The target was Osmotically-inducible protein Y from Xanthomonadaceae.

Target sequence: MAANTESNQPVSDTWITTKVKADLLASSDVSGLDISVETANGIVSLSGDVDNRGQIERATAIARDIEGVQRVDTSQLKVGKNGNRSAGNN

Starting antibody Fv (heavy chain H: and light chain L:, each numbered sequentially; target residues carry no prefix): VH: EVKLLESGGGLVQPGGSQKLSCAASGFTFSGYRMSWVRQAPGKGLEWIGEISRSGIIINYTPSLKDKFIISRDNAKNTLYLQMSKVRSEDTALYYCARNIHGGGKYWGQGTTLTVSS VL: DIVMTQAAFSNPVTLGTSASISCRSSKSFTKGNGFQSLYWYLQKPGQSPQLLIYQLSNRASGVPDRFSSSGSGTDFTLRISRVEAEDVGVYYCAQLYLTTLTFGGGTKLEIK

Backbone model:
Amino acid sequence: MAANTESNQPVSDTWITTKVKADLLASSDVSGLDISVETANGIVSLSGDVDNRGQIERATAIARDIEGVQRVDTSQLKVGKNGNRSAGNN
Amino acid sequence: EVKLLESGGGLVQPGGSQKLSCAASGFTFSGYRMSWVRQAPGKGLEWIGEISRSGIIINYTPSLKDKFIISRDNAKNTLYLQMSKVRSEDTALYYCARNIHGGGKYWGQGTTLTVSS
Amino acid sequence: DIVMTQAAFSNPVTLGTSASISCRSSKSFTKGNGFQSLYWYLQKPGQSPQLLIYQLSNRASGVPDRFSSSGSGTDFTLRISRVEAEDVGVYYCAQLYLTTLTFGGGTKLEIK
């Protein structure tokens, strides 16, 4: 990142990755999951196992809400052996 | 020009509730993470917390988590701080700030909350 | 919980000379650890805080190059070369760890 911190300057991919990881850990809905985060050119890629689709949606929303994120790729997130955990509690 | 204007301070009785506002202009408010910081008279800065662009993530100083509620209304370009069960220790100048890489870059002038009987 | 410790007063400095302001963290900062960031702020008398340094060593826009920051582990230093009268105020360090920002107590810069 250059020395210029004005609002019109792009944030670094490293900052994006760090902040996504921090906010995921801060969210009780997803903090127990081992989600890997990588960022390239403002595109955040999430990978790992989750318990249900709602957690994919939550993790996506968290990542999308970080300054500089252009897109979130969740193709590497997999719903684990318990599938849609407790379908009645969606 | 980025402008942040806090309001809603004033005199409040102990045990009461108060809601502070921060009106934003000169930038696309919904694009930025915002924070609240307070400063008691003659004391240093104390970070209260931050709120993400859409408001889905709100992070607080742990010891303050149950006292404050940060929210935002992006349609009104306004950031809020709701306080409950205020005590004399909550007397302070309350600033809002627009974050850059986690740190507040642009700050308002602050609004003073005074808690007294 | 992280505690950031600063002395309340710097050693007084003569205009045009260098000053150093120290900050110690209870949580060790490791350069490869992405969860930590360090900041420096100046609050001039009667004014709102002003961001000087973010992410340990990056100067904020509009901050003169006579301000610099360094450090590792638990010890961090803001250096001000060629101190000017308008540099008077209280300097705060702050550490972001995960999602929580913690300010130090502030160090008042004094001019001889």

All structures and binding effects described here were predicted by computation, and none was measured experimentally.

## Candidate 1: H:I56T

In CDR-H2, H:I56 lay against target A61 and D65, and its backbone hydrogen-bonded to R58. With threonine there, predicted binding was greatly reduced. No reliable complex was obtained, possibly because a hydroxyl was ill suited to the nonpolar contact with this helix.

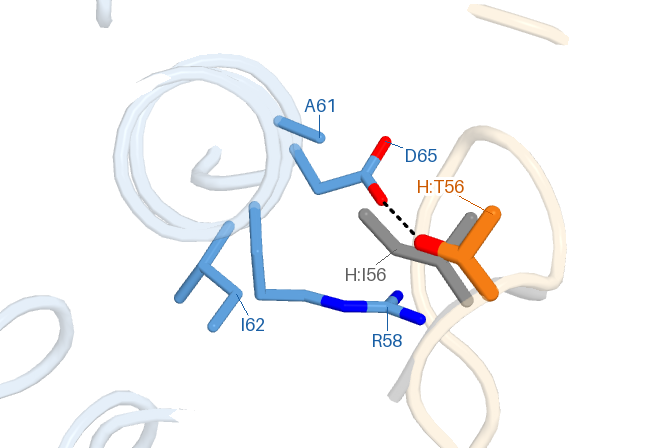
H:I56T beside target R58, A61, I62 and D65, with the old side chain gray, the new one orange and target residues blue. In every panel, a dashed line is a polar contact in that particular model; the discussion ignores those that don't recur across predictions.

## Candidate 2: L:Y39N

L:Y39 of CDR-L1 only grazed target W15. The predicted effect of asparagine was strongly negative, and the binding mode became uncertain. So faint a contact did not explain the loss, although the ring may have supported neighboring loops.

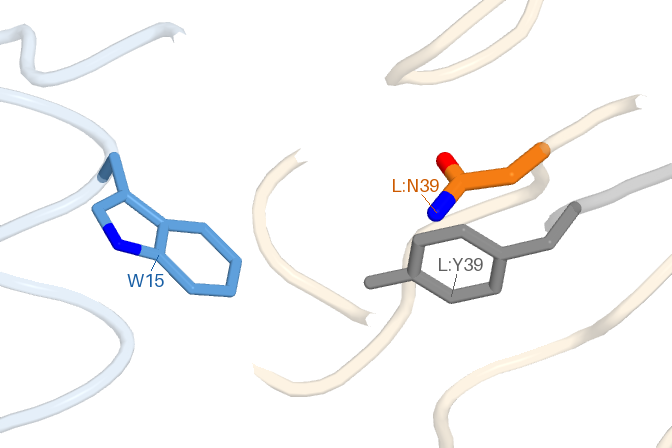
L:Y39N with target W15.

## Candidate 3: H:I57V

H:I57, in CDR-H2, rested on target I62. Shortening it to valine improved predicted binding, and this became the working design. Valine still touched I62, so the contacts offered no clear reason for the gain.

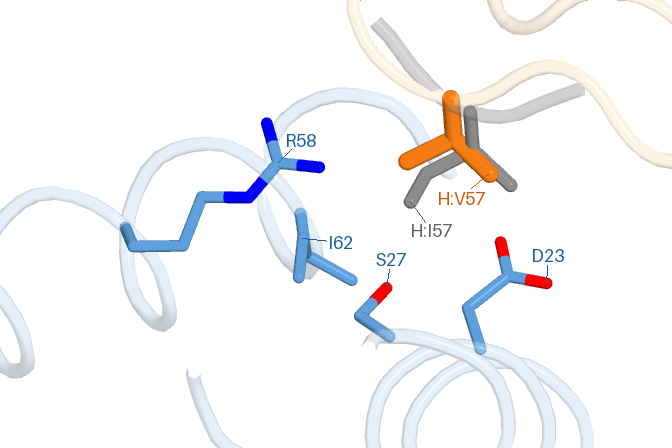
H:I57V among target D23, S27, R58 and I62.

## Candidate 4: L:F35V

The ring of L:F35 in CDR-L1 covered K21, A22 and L25 on a target helix. Valine was expected to reduce affinity sharply. The complex could not be modelled with confidence, perhaps because the short, branched side chain could not span this patch.

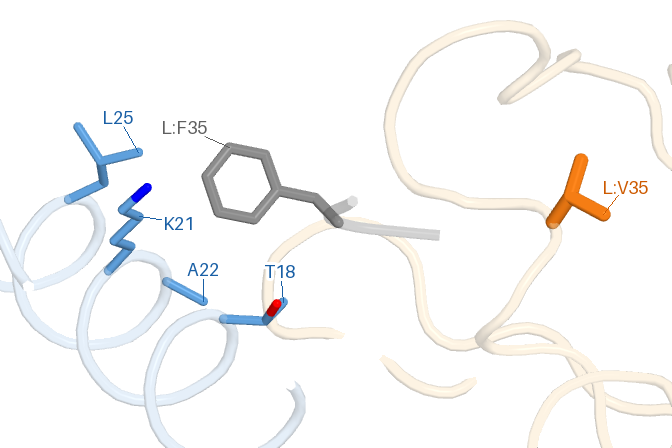
L:F35V laid onto the earlier pose, with target T18, K21, A22 and L25.

## Candidate 5: H:R33K

H:R33 of CDR-H1 formed a salt bridge with target D23, hydrogen-bonded to the D65 backbone and touched E67, while lying near the like-charged K19. Lysine was predicted to be very harmful and gave no dependable pose. Since the charge was preserved, arginine's reach and its ability to bond in several directions probably mattered.

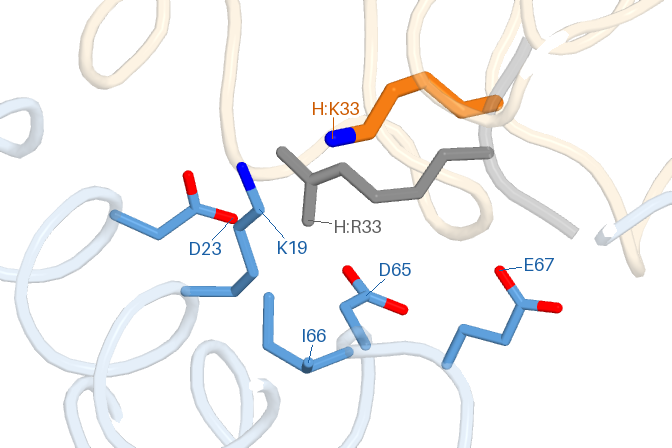
H:R33K with target K19, D23, D65, I66 and E67.

## Candidate 6: H:I56Y

In the working design, H:I56 contacted target A61, I62 and D65 and kept its backbone bond to R58. Tyrosine reduced predicted binding. It hydrogen-bonded to R58 and lay along R58, A61 and I62, but no longer touched D65. H:H101 gained a backbone bond to E67, while H:R53 lost its bond to the I66 backbone. The bulky ring may have displaced the loop.

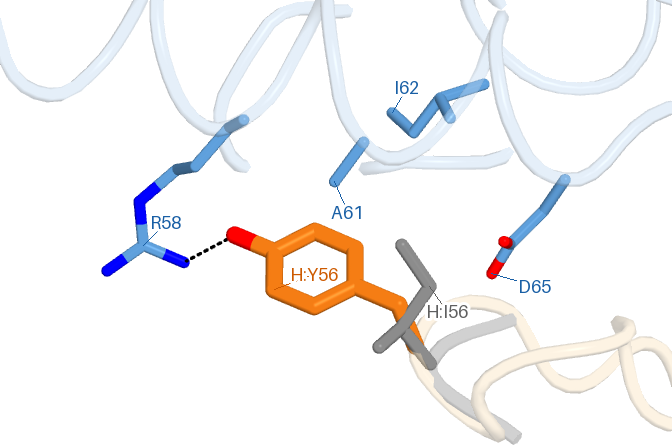
H:I56Y with target R58, A61, I62 and D65.

## Candidate 7: H:I100Y

H:I100 in CDR-H3 leaned on Q9 in the target's N-terminal loop. The predicted effect of tyrosine was positive, and the substitution was carried forward. The new residue hydrogen-bonded to Q9, H:H101 bonded to the S12 backbone, and H:R33 came against K19. A ring with a polar tip apparently suited this polar loop better than an aliphatic side chain.

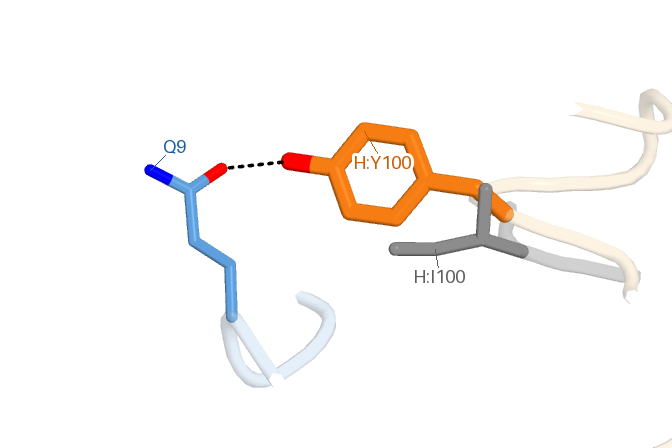
H:I100Y with target Q9.

## Candidate 8: H:I56P

Proline replaced H:I56, which sat against target A61, I62 and D65. Predicted binding was severely reduced, leaving the antibody's placement unresolved. Proline restricts the backbone and removes its amide hydrogen, either of which could have distorted CDR-H2.

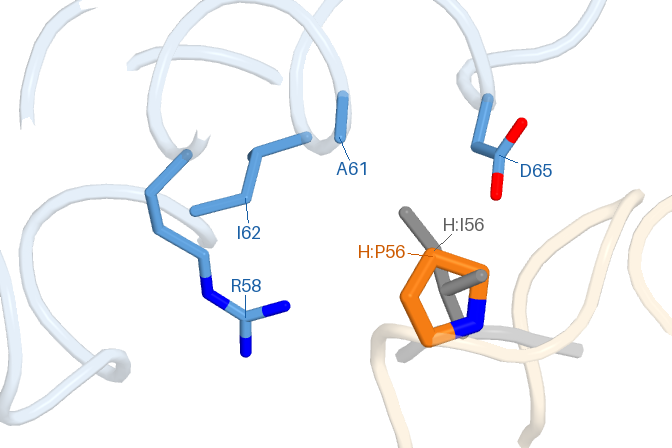
H:I56P with target R58, A61, I62 and D65.

## Candidate 9: L:S61F

L:S61 of CDR-L2 made only marginal contact with target E6. Phenylalanine was expected to enhance affinity and entered the working design. Its ring lay against E6, while H:R98 gained a hydrogen bond to the S7 backbone, H:Y106 bonded to E6 and H:Y100 reached V11. The larger surface probably helped hold the N-terminal loop against CDR-H3.

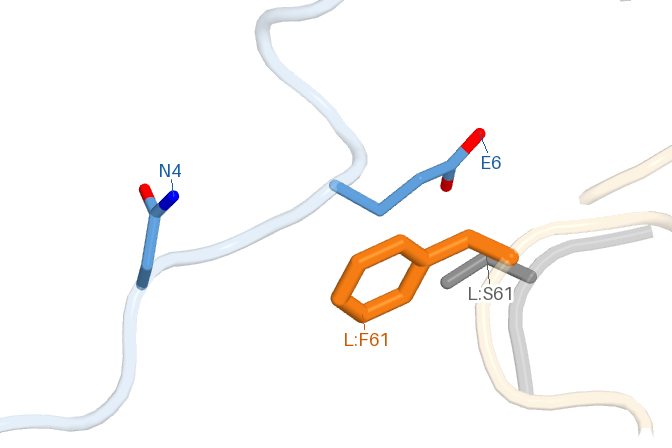
L:S61F with target N4 and E6.

## Candidate 10: H:S54P/H:Y106R

H:S54 in CDR-H2 hydrogen-bonded to target D65 through both backbone and side chain, while H:Y106 in CDR-H3 bonded to E6 and touched S7. Together, the substitutions were predicted to be highly harmful, and no trustworthy complex emerged. Proline could not have donated serine's bonds, but its effect was not separable from that of the arginine.

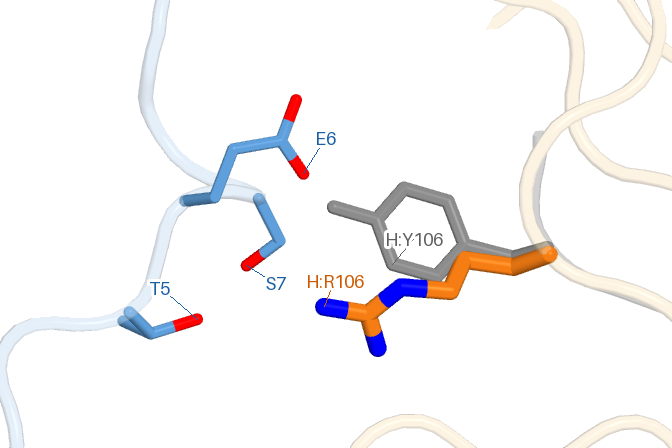
H:Y106R laid onto the earlier pose, with target T5, E6 and S7.

## Candidate 11: H:S52V/L:L96Y

H:S52 of CDR-H2 touched and hydrogen-bonded to target D65, and L:L96 of CDR-L3 rested against W15. The pair had a strongly negative predicted effect, with no well-defined binding mode. Loss of the serine hydroxyl, crowding at W15, or both could have been responsible.

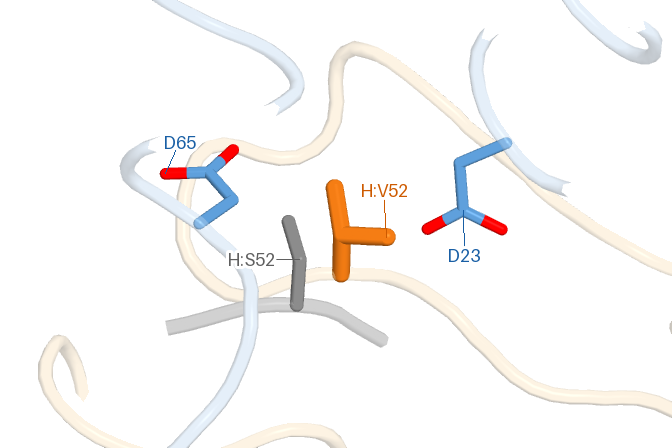
H:S52V with target D23 and D65.

## Candidate 12: H:R98Y

H:R98 in CDR-H3 hydrogen-bonded to the backbone of target S7. Tyrosine was expected to reduce affinity greatly. It made no stable target contact, and H:Y106 also lost its hold on E6 and S7, suggesting that the arginine had helped position this stretch of the target.

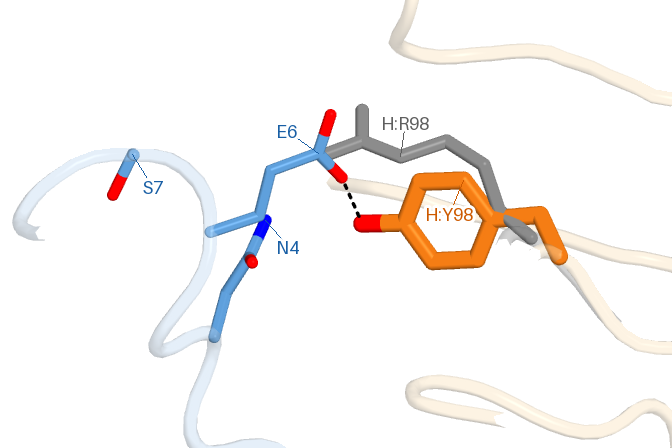
H:R98Y with target N4, E6 and S7.

## Candidate 13: H:I56V/H:H101E

H:I56 touched target A61 and D65, while H:H101 in CDR-H3 lay against V11 and W15 and bonded to the S12 backbone. Predicted binding was improved, and both substitutions were retained. H:E101 preserved the histidine's contacts. H:V56 touched A61, I62 and D65, and its backbone and that of H:G55 bonded to D65. H:Y100 bonded to Q9 and the P10 backbone.

A compact nonpolar residue at H:56 may have let the loop sit closer, consistent with the threonine, tyrosine and proline results, but neither substitution was tested alone.

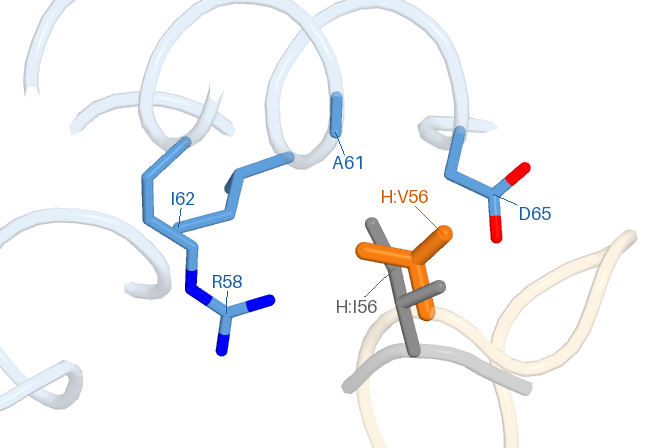
H:I56V with target R58, A61, I62 and D65.

## Candidate 14: H:G55S

H:G55 of CDR-H2 bonded to target D65 through its backbone. Serine left predicted binding essentially unchanged and was not adopted. Although H:R53 lost contact with I66, the backbone bond persisted, presumably because it did not depend on the side chain.

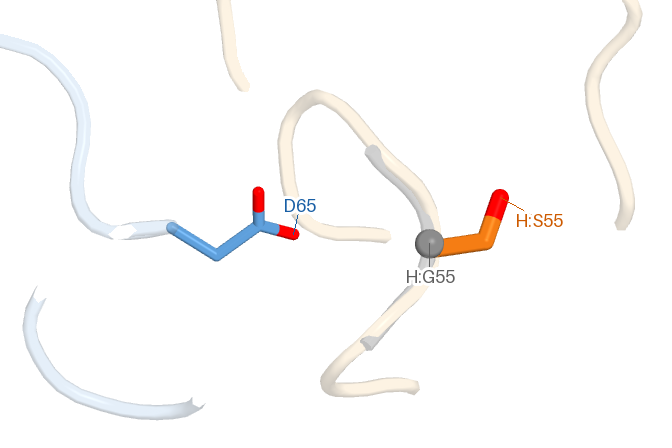
H:G55S with target D65.

## Candidate 15: L:N33E

L:N33 in CDR-L1 had no persistent contact with the target. Glutamate was predicted to be harmless but offered no advantage, so the working design stood. It too made no lasting contact, which probably explained the tolerance of a new charge.

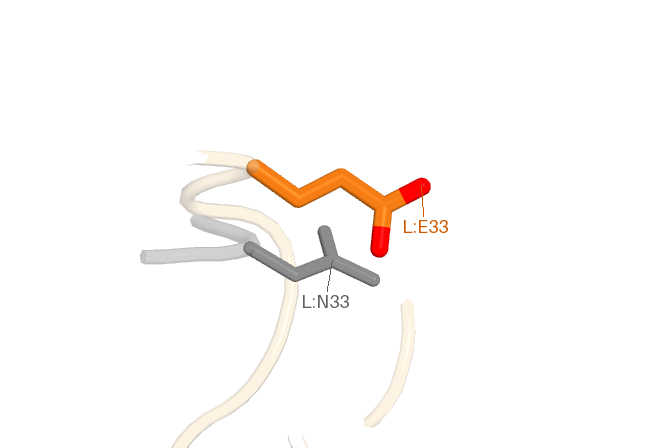
L:N33E, with no target residue near enough to be drawn.

## Candidate 16: H:R53E

H:R53 of CDR-H2 hydrogen-bonded to the backbones of target R64, I66 and V69 and lay across D65, I66 and E67. Reversing its charge greatly reduced predicted binding, and the pose became unreliable. Glutamate could not donate bonds to backbone carbonyls and was probably repelled by D65 and E67.

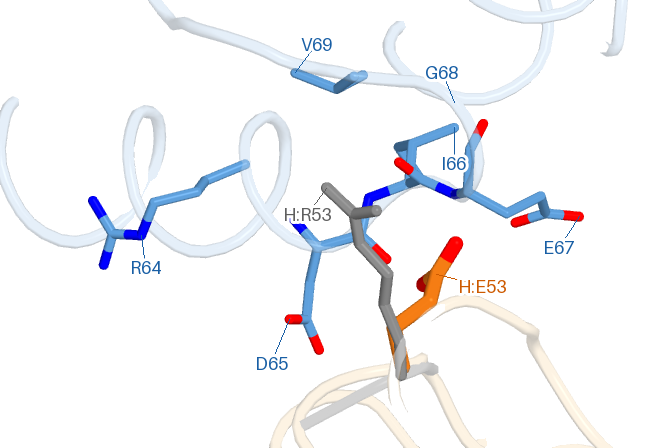
H:R53E laid onto the earlier pose, with target R64, D65, I66, E67, G68 and V69.

## Candidate 17: H:Y106F

H:Y106 hydrogen-bonded to target E6 and touched S7. The predicted effect of removing its hydroxyl was neutral, and tyrosine was kept. Phenylalanine lay against both residues, H:K105 exchanged its salt bridge with E6 for a hydrogen bond to Q9, and H:R53 lost contact with I66. The hydroxyl thus appeared dispensable while the ring remained.

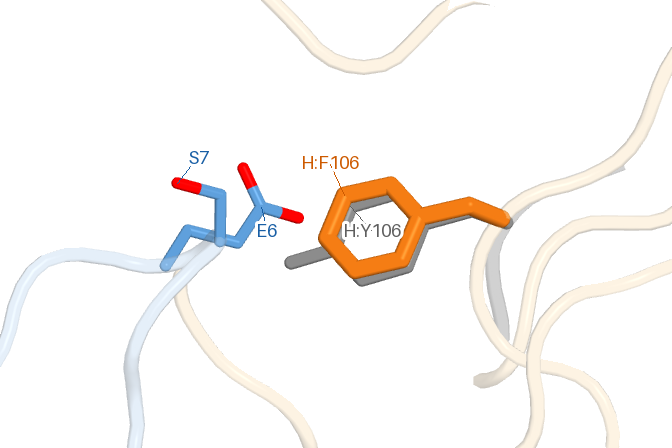
H:Y106F with target E6 and S7.

## Candidate 18: L:F35L/L:S37L

In CDR-L1, L:F35 covered target K21, A22 and L25, and L:S37 just brushed W15. With both changed to leucine, predicted binding was about the same, and the pair was not adopted. L:L35 shifted to T14, W15 and T18, while L:L37 settled against W15. These new contacts may have offset those lost, an exchange perhaps unavailable to the shorter valine when it was introduced alone.

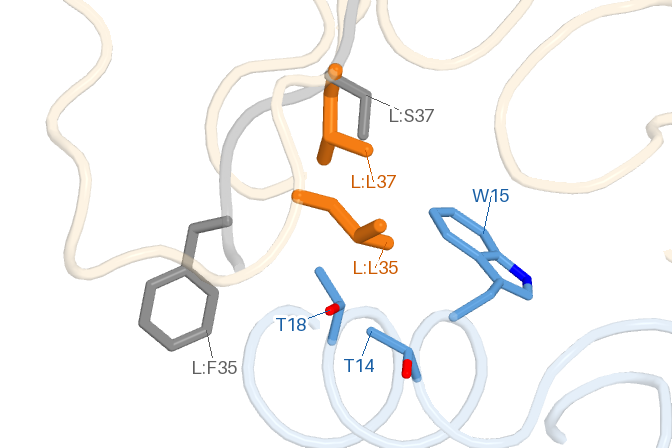
L:F35L/L:S37L with target T14, W15 and T18, the old binder laid onto the new pose.

## Final design and the target's preferences

The best design was candidate 13, carrying H:I56V/H:I57V/H:I100Y/H:H101E/L:S61F. Its predicted binding was greatly improved over the start, and its interface was modelled with confidence.

Final sequence: VH: EVKLLESGGGLVQPGGSQKLSCAASGFTFSGYRMSWVRQAPGKGLEWIGEISRSGVVINYTPSLKDKFIISRDNAKNTLYLQMSKVRSEDTALYYCARNYEGGGKYWGQGTTLTVSS VL: DIVMTQAAFSNPVTLGTSASISCRSSKSFTKGNGFQSLYWYLQKPGQSPQLLIYQLSNRAFGVPDRFSSSGSGTDFTLRISRVEAEDVGVYYCAQLYLTTLTFGGGTKLEIK

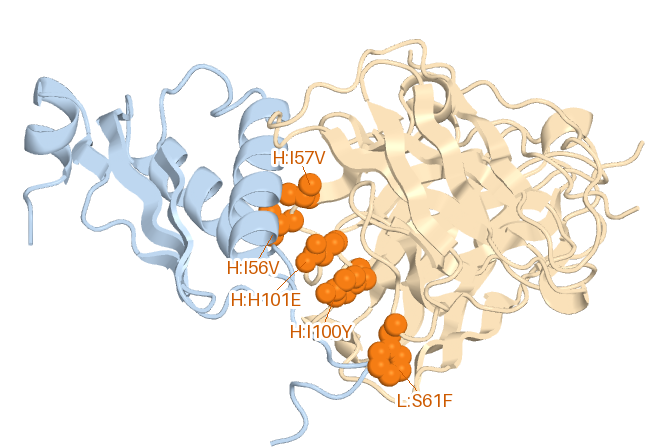
The final complex, with the target pale blue, the binder pale orange and side chains that differ from the start as orange spheres.

Around target D65, the predictions favored hydrogen-bond donors and positive charge. Arginine was preferred at H:33, which bridged to D23 and E67, and at H:53, which bonded to the backbone at the helix end. H:S52 and H:S54 bonded to D65, although each was altered only within a pair. Beside A61 and I62, compact aliphatic residues were favored, with valine at both H:56 and H:57 in the best design.

Along the target's N-terminal loop, the predictions favored aromatic residues at H:100 and L:61, with H:R98 bonding to the backbone and either tyrosine or phenylalanine at H:106. The helix spanning W15 to L25 appeared to want sizeable nonpolar partners, including L:F35 and L:L96, with tyrosine retained at L:39. Its charged K19 and D23 were met by H:E50 and H:N59, respectively, neither of which was varied.

The predictions argued against replacing the arginines at H:33, H:53 or H:98, placing a polar, bulky or backbone-restricting residue at H:56, and shrinking L:F35 to valine or L:Y39 to asparagine.